# Nanobody design against Paraburkholderia serine acetyltransferase

The target was serine acetyltransferase from Paraburkholderia, possibly a single domain of it: MSLWTRAKLCLIDNPRGSMMVGLYRLAHQASVKKRGLSGFNLIWAVPVLLGYKYLTELVLGYEIPAATKIGQGFRIHHGYGIVINKHAIFGKNVDIRHGVTVGCKMLTDGTQGPSPVIEDDVELGANSVIIGGITIGQGAKIGAAAVVTRDVPPRAVMIGNPARQIR

The starting nanobody, numbered sequentially rather than by an antibody scheme, was: QVQLVESGGGLVQAGGSLRLSCAASGSTFRIHVMGWYRQAPGKQRDFLAVIVDTGRTSYADSVKGRFTISRDNAKNTAYLQMNSLKVEDTAVYYCAAKEAYSGGYYYWGQGTQVTVSS

A model of the two together, with the target as the first chain:
């Protein structure tokens, strides 16, 4: 399936999620371009980033920081209540549903710990929680409301709180 | 058990550059994530940068544009290129690493001192 055909299907079937991804992509480019660019571009980038943060967090009710590294093919379904730590890293073709939390946790010495790495082709089910410096392996599926605090192998299916592998 | 050895620390004048290295050895599985943290006297340990074996990176705001993380997957070695150093960058710099799919445990190095003089 061509990229053009996939984009059309996303816009038709999932217009809100496509808009949310589009907003993120525009804001992400602004976050990248404000470094090392002319003063004119910096003047434009700052209002874009502030507008993105205000709109998404205060009006639309989700938090996907512009600086977050998210690979191509990211898909958002419904999208309300998503909260992502800006230092999390997402691979390609990740699907994410509403209410998902992707965050770091404090280490035992009181310092803020590493953030999650979400590999390619992962599906994050509604209201799931991904916490800590863990990796969600390629192609893994995280069930709705699952609470994941340990590494997940590639293509594993995880459910429950605490999450356990069922496949 | 994974052991991390940092090198490249030392004394440097403000505005200068320094390159830190961190070599991982003793791993049973591929080293998936490598990163750098620092701790100044009397402060909590702060995140600086992280790199995944695919090359994807993330940086703390305080060092973005000045520090660059990279890695050599064949050598299980991460590098931190630090440019435009400031006196406030003075700290002990720690390497951290995680093996692929081993429960999420991070290994830490002993640290290397970086001192930036005015």
């Amino acid at each position: 399936m061509s990229l053009w055909t996939r984009a059309k299907l996303c816009l038709i079937d999932n217009p809100r999620g496509s808009m949310m991804v589009g907003l993120y992509r525009l804001a992400h480019q602004a976050s990248v371009k404000k470094r090392g660019l002319s003063g004119f571009n910096l003047i434009w980038a700052v209002p874009v980033l502030l507008g993105y943060k205000y709109l998404t967090e205060l009006v639309l009710g989700y938090e996907i920081p512009a600086a977050t590294k998210i690979g191509q093919g990211f898909r958002i379904h419904h999208g309300y209540g998503i909260v992502i730590n800006k230092h999390a890293i997402f691979g390609k073709n990740v699907d994410i549903r509403h209410g998902v939390t992707v965050g770091c946790k404090m280490l035992t010495d009181g310092t803020q710990g590493p953030s999650p790495v979400i590999e390619d082709d992962v599906e994050l089910g509604a209201n799931s929680v991904i916490i800590g410096g863990i990796t969600i392996g390629q192609g893994a599926k995280i069930g709705a409301a699952a609470v994941v605090t340990r590494d997940v192998p590639p293509r594993a299916v995880m459910i429950g709180n605490p999450a356990r592998q069922i496949r | 058990q994974v052991q991390l050895v940092e090198s490249g620390g030392g004394l440097v004048q403000a505005g200068g550059s320094l390159r830190l290295s961190c070599a991982a050895s003793g791993s049973t599985f591929r080293i998936h994530v490598m990163g750098w943290y620092r701790q100044a006297p009397g402060k909590q340990r702060d995140f600086l940068a992280v790199i995944v074996d695919t090359g994807r990176t993330s940086y703390a705001d305080s060092v973005k544009g000045r520090f660059t993380i990279s890695r050599d997957n064949a050598k299980n070695t991460a590098y931190l290129q630090m440019n435009s150093l400031k006196v406030e960058d003075t700290a002990v710099y720690y390497c951290a690493a995680k093996e692929a799919y081993s429960g999420g445990y991070y290994y830490w190095g002993q640290g290397t001192q970086v001192t930036v003089s005015s």

All structures and outcomes here were predicted by computation, and none was measured.

Round 1. Incorporating A100K was predicted to leave affinity about the same, so the starting design remained the baseline. Ala100, in the binder's CDR3, had only grazed target Asp151, whereas lysine formed a salt bridge with target Glu119. Binder Gly103 also gained a backbone hydrogen bond to Asp151. However, binder His32 lost its hydrogen bond to Glu119, and binder Arg56 lost its salt bridge with target Asp120. The gains and losses may have cancelled.

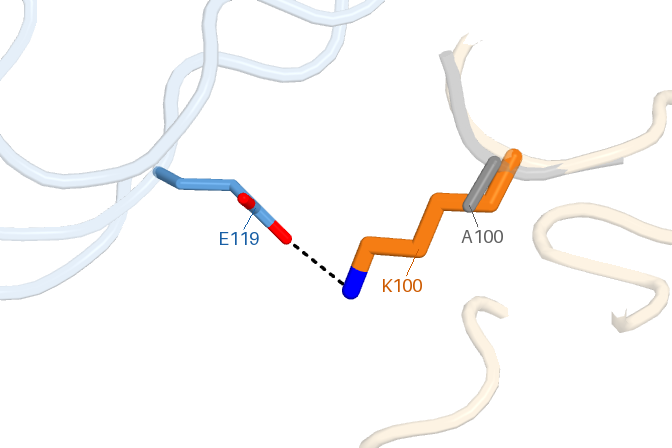
A100K is shown with target Glu119, with the old side chain in gray, the new one in orange and the target's residues in blue. Here and below, any dashes link polar atoms that lie close in one sampled model; the text follows the consensus of the predictions, so the two can differ.

Round 2. After A100L, the binder was expected to bind much as before, and the replacement was dropped. Leucine made only glancing contact with target Thr135 and Asp151, while neighboring binder Tyr101 stopped resting against Thr135. A larger hydrophobic side chain apparently found little to bury itself against here.

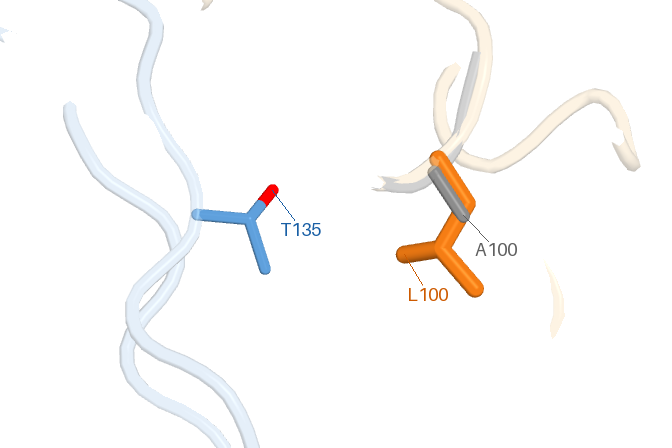
A100L is shown with target Thr135.

Round 3. The Y101P mutant was predicted to bind far less avidly than the baseline and was set aside. Tyr101, in the binder's CDR3, had hydrogen-bonded to target Glu119, lain against target Thr135, Gly137, Pro153 and Pro154, and made a backbone hydrogen bond to target Asp151. With proline, the binder could not be placed reliably on the target. Proline lacks the aromatic ring, the hydroxyl and the backbone NH, and it restricts loop shape, any of which could have contributed.

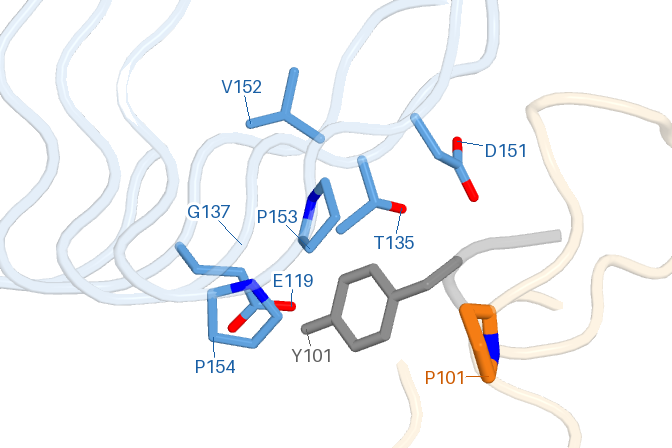
Y101P is shown with target Glu119, Thr135, Gly137 and Asp151 through Pro154.

Round 4. The model indicated severely impaired binding for K98D, which was not kept. Lys98, in the binder's CDR3, had run along target Gly133 and Ile134, hydrogen-bonded to target Thr135 and formed a salt bridge with target Asp151. The variant gave no dependable bound structure. Aspartate probably failed to replace the lysine's reach and positive charge, and it may also have been repelled by Asp151.

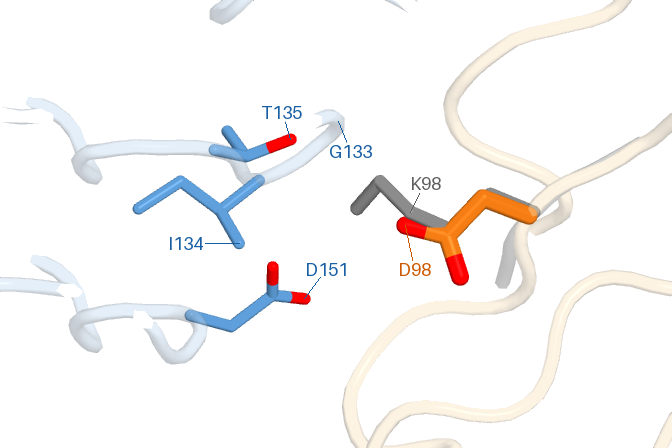
K98D, laid onto the earlier design's pose, is shown with target Gly133, Ile134, Thr135 and Asp151.

Round 5. Introduced into the baseline, R56Q produced no net change in predicted binding and was not carried forward. Arg56, in the binder's CDR2, had contacted target Ile89 and Gly91 and formed a salt bridge with target Asp120. Glutamine retained the Ile89 contact and hydrogen-bonded to the backbone of target Phe90. Losing the salt bridge at no evident cost suggested that it contributed little.

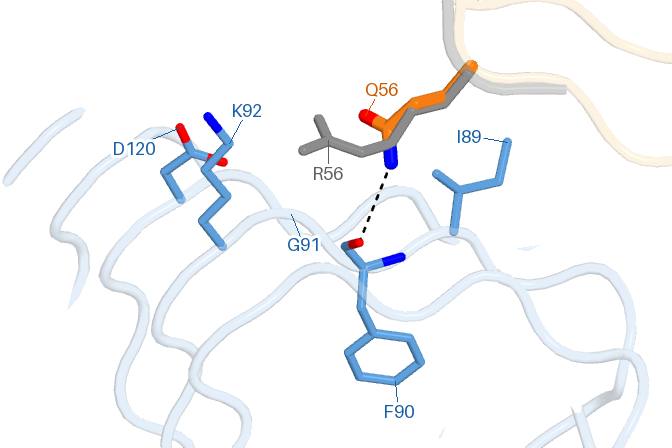
R56Q is shown with target Ile89, Phe90, Gly91, Lys92 and Asp120.

Round 6. The S102Q variant showed better predicted binding and became the baseline. At this CDR3 position, serine and glutamine made the same backbone hydrogen bond to target Asp151, and the new side chain added no contact. Elsewhere, binder Ser58 lost its hydrogen bond and packing with target His87. The contacts did not explain the improvement.

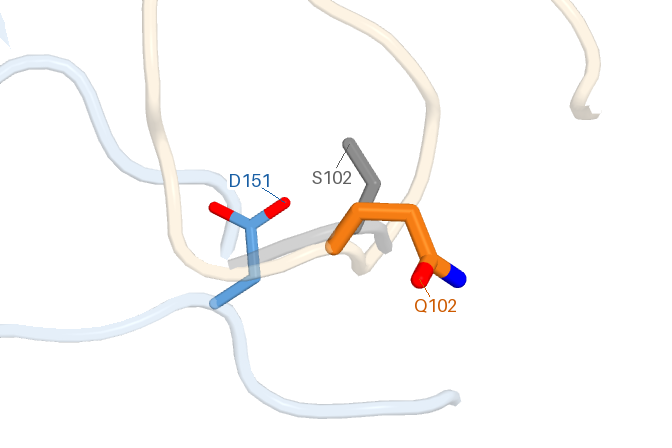
S102Q is shown with target Asp151.

Round 7. Incorporating Y106W was predicted to boost affinity, and it joined S102Q in the baseline. Tyr106, in the binder's CDR3, had rested on target Pro114 and Gly133. Tryptophan kept that packing and added a hydrogen bond to the Gly133 backbone, while binder Ser58 regained its hydrogen bond to target His87. Proline rings and glycine backbones make good surfaces for aromatic side chains, and the indole probably suited this patch by offering both a broad face and an NH donor.

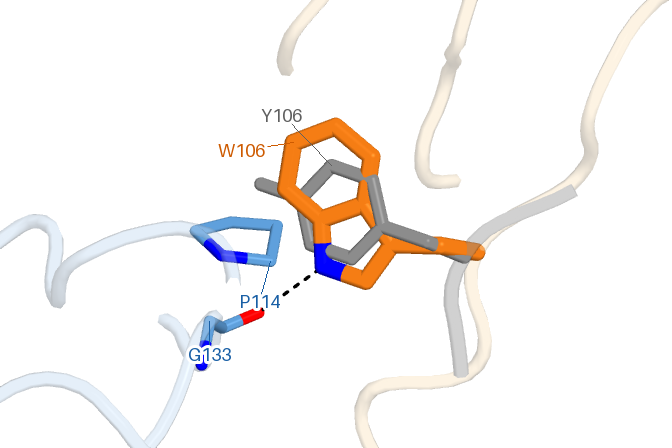
Y106W is shown with target Pro114 and Gly133.

Round 8. After A100K, now added to S102Q+Y106W, the binder was expected to bind more tightly, and this variant became the baseline. As in round 1, a faint contact with target Asp151 gave way to a salt bridge with target Glu119, and binder His32 lost its hydrogen bond to that glutamate. This time there was no accompanying loss at binder Arg56, which may explain the different result. The value of the lysine seemed to depend on the rest of the design.

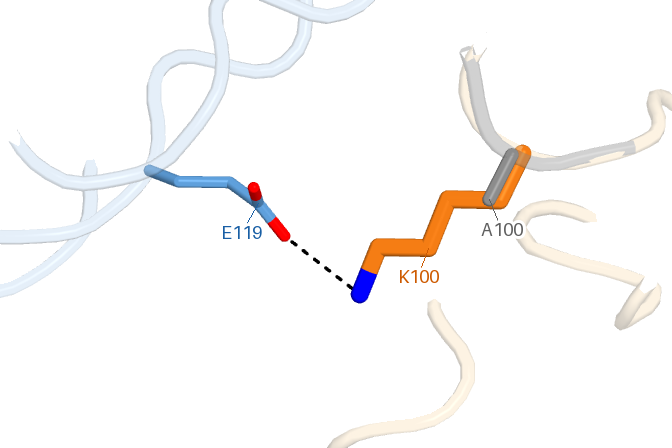
A100K is shown with target Glu119.

Round 9. The K98I mutant was predicted to bind far less avidly than the baseline and was discarded. No reliable complex emerged. Isoleucine is hydrophobic, like the stem of the binder's lysine that had lain along target Gly133 and Ile134, but it cannot hydrogen-bond to target Thr135 or pair with target Asp151 through its side chain. Since it carries no charge, repulsion was evidently not needed to disrupt this site.

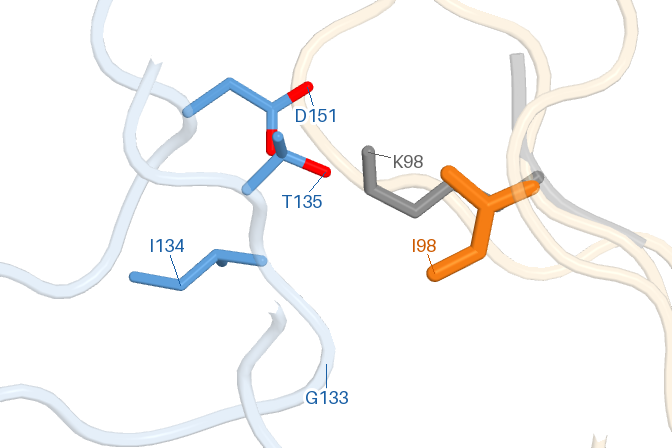
K98I, laid onto the earlier design's pose, is shown with target Gly133, Ile134, Thr135 and Asp151.

Round 10. The model indicated essentially unaltered binding for R56L, so arginine stayed. In this baseline, binder Arg56 only leaned against target Ile89, and leucine did the same. With charged, polar and hydrophobic side chains faring alike, the position appeared to need little beyond some contact with Ile89.

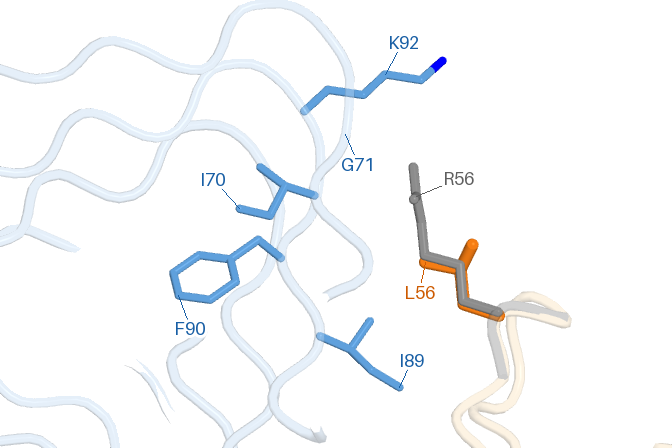
R56L is shown with target Ile70, Gly71, Ile89, Phe90 and Lys92.

Round 11. Introduced into the baseline, Y101R produced a large loss in predicted binding and was not retained. The binder's tyrosine had hydrogen-bonded to target Glu119 and, through its backbone, to target Asp151, while fitting against target Glu119, Thr135, Gly137 and Pro154. Arginine merely brushed Asp151. Binder Lys98 also lost its packing with target Gly133 and Ile134, and binder Thr57 lost its backbone hydrogen bond to target Lys69. New contacts from binder Gln44, Arg56 and Gln102 did not compensate. Despite the acidic neighbors, this site seemed to need the fit of the tyrosine ring more than a positive charge.

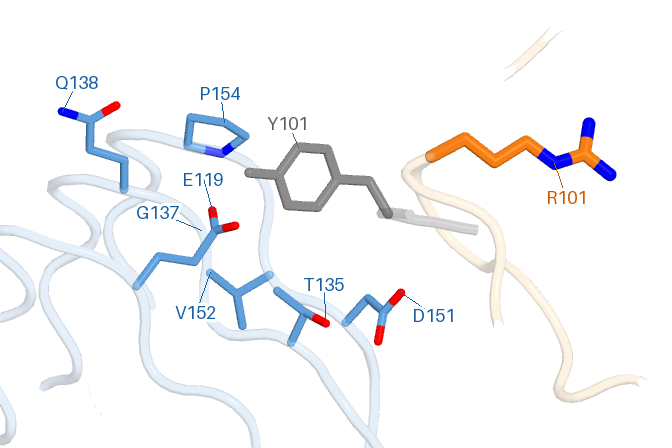
Y101R is shown with target Glu119, Thr135, Gly137, Asp151 and Pro154.

Round 12. The W106T variant showed poorer predicted binding, and the baseline stood. Threonine only skimmed target Pro114 and gave up both the packing and the hydrogen bond with target Gly133. It was probably too short to span the surface that the binder's tryptophan had covered.

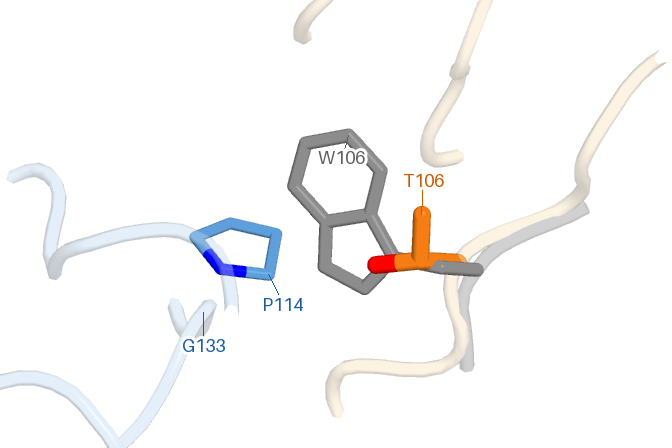
W106T is shown with target Pro114 and Gly133.

Round 13. Incorporating W106Y, a return to the starting residue, was predicted to reduce affinity, so tryptophan stayed. Tyrosine still lay against target Pro114 and Gly133 but made no hydrogen bond to the Gly133 backbone. Framework residue Trp108 of the binder also lost contact with target Leu107. This mirrored round 7 and supported the inference that the indole offered more than aromatic packing alone.

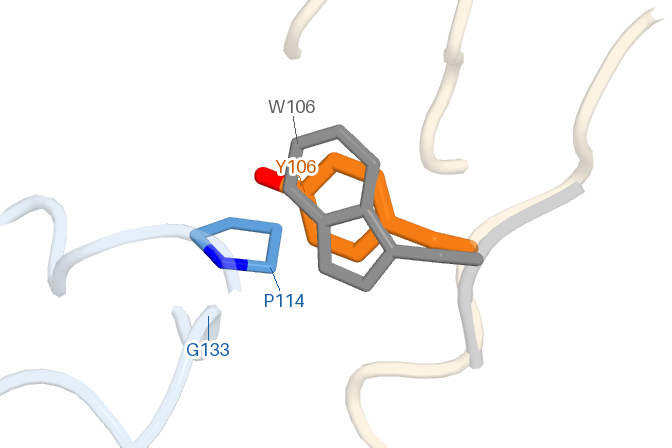
W106Y is shown with target Pro114 and Gly133.

Round 14. After S58L, the binder was expected to bind much more loosely, and the replacement was dropped. Ser58, in the binder's CDR2, had sat against target His87 and Ile89 and hydrogen-bonded to His87. Leucine kept the packing without the bond. Binder Val52, Thr57 and Tyr101 lost interactions with target Ile89, Lys69 and Glu119, respectively. Binder Gln44 gained contact with target Thr111, but binder Lys64 came close to the like charge of target Arg35. Round 6 had improved despite losing the His87 bond, so leucine's bulk shifting the binder seemed the likelier cause.

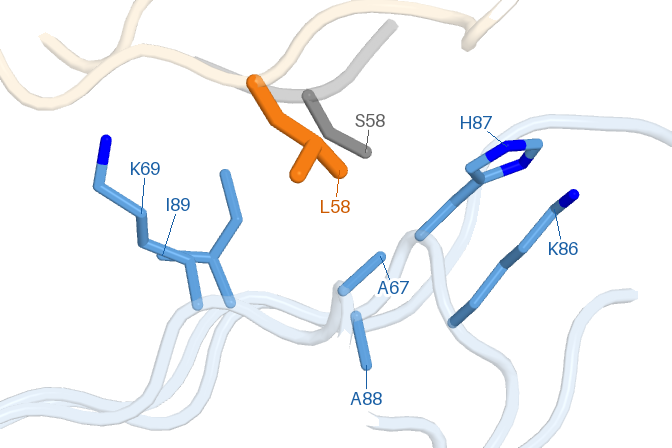
S58L is shown with target Lys69, Lys86, His87 and Ile89.

Round 15. The K98L mutant was predicted to bind far less avidly than the baseline and was set aside. As with aspartate and isoleucine, the model found no trustworthy binding arrangement. Leucine lacks isoleucine's branch next to the backbone, so that feature was unlikely to be the common problem. All three replacements removed the long, positively charged side chain that had linked the binder to target Thr135 and Asp151.

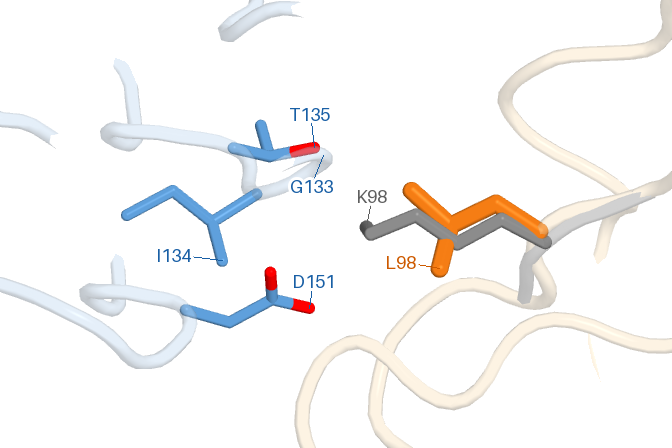
K98L, laid onto the earlier design's pose, is shown with target Gly133, Ile134, Thr135 and Asp151.

Round 16. The model indicated greatly impaired binding for W106A, which was not kept. Alanine made no lasting contact with the target, leaving the tryptophan's interactions with target Pro114 and Gly133 unreplaced. Binder His32, Lys98 and Tyr101 also lost interactions with target Val117, Ile134 and Glu119, respectively. Tyr101 gained packing with target Asp151 and Pro153, and binder Gly104 formed a backbone hydrogen bond with Gly133, but these did not make up the deficit. Removing the large ring apparently let the binder settle differently.

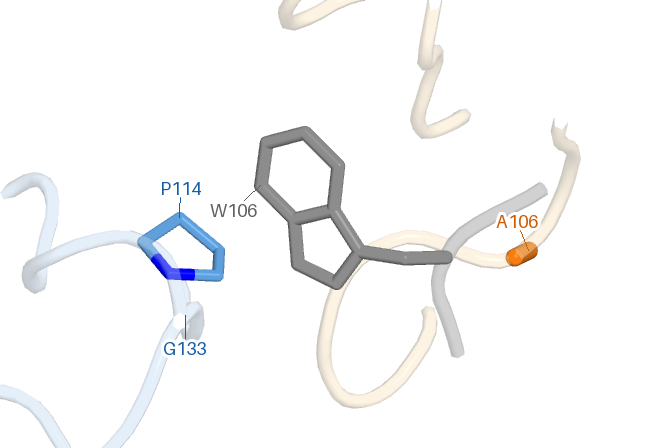
W106A is shown with target Pro114 and Gly133.

The best design overall was the round 8 baseline, A100K+S102Q+Y106W, which had a confidently modelled interface and was predicted to bind far better than the start. Its sequence was: QVQLVESGGGLVQAGGSLRLSCAASGSTFRIHVMGWYRQAPGKQRDFLAVIVDTGRTSYADSVKGRFTISRDNAKNTAYLQMNSLKVEDTAVYYCAAKEKYQGGYWYWGQGTQVTVSS

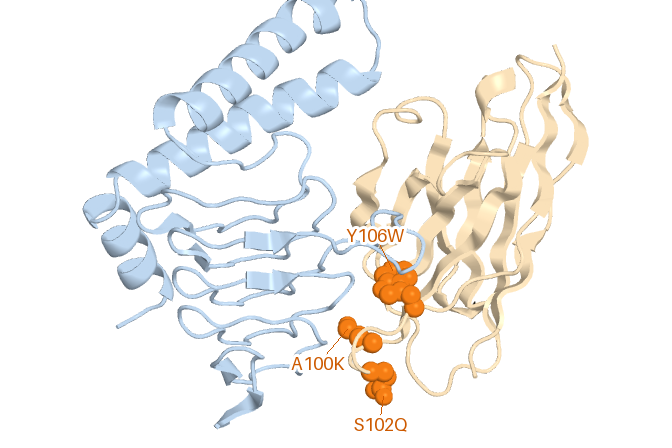
The whole final complex is shown with the target in pale blue, the binder in pale orange and the side chains that differ from the start as orange spheres.

The predictions favored a binder anchored by three CDR3 side chains. Position 98 needed lysine, among the residues tried, to reach target Thr135 and Asp151. Position 101 did best with tyrosine, lying across target Thr135, Gly137 and Pro154 and hydrogen-bonding to Glu119. Position 106 preferred tryptophan, covering target Pro114 and bonding to the Gly133 backbone. In support, the binder's backbone from Tyr101 through Gly104 hydrogen-bonded to target Asp151. Lys100 paired with target Glu119 but helped only once S102Q+Y106W was present, and Gln102 was favored for reasons the contacts did not reveal.

In CDR2, the predictions favored keeping the small, polar Ser58 against target His87 and Ile89, while position 56 accepted arginine, glutamine or leucine about equally. They argued against acidic or aliphatic replacements at binder position 98, proline or arginine at 101, small side chains at 106 and a bulky residue such as leucine at 58.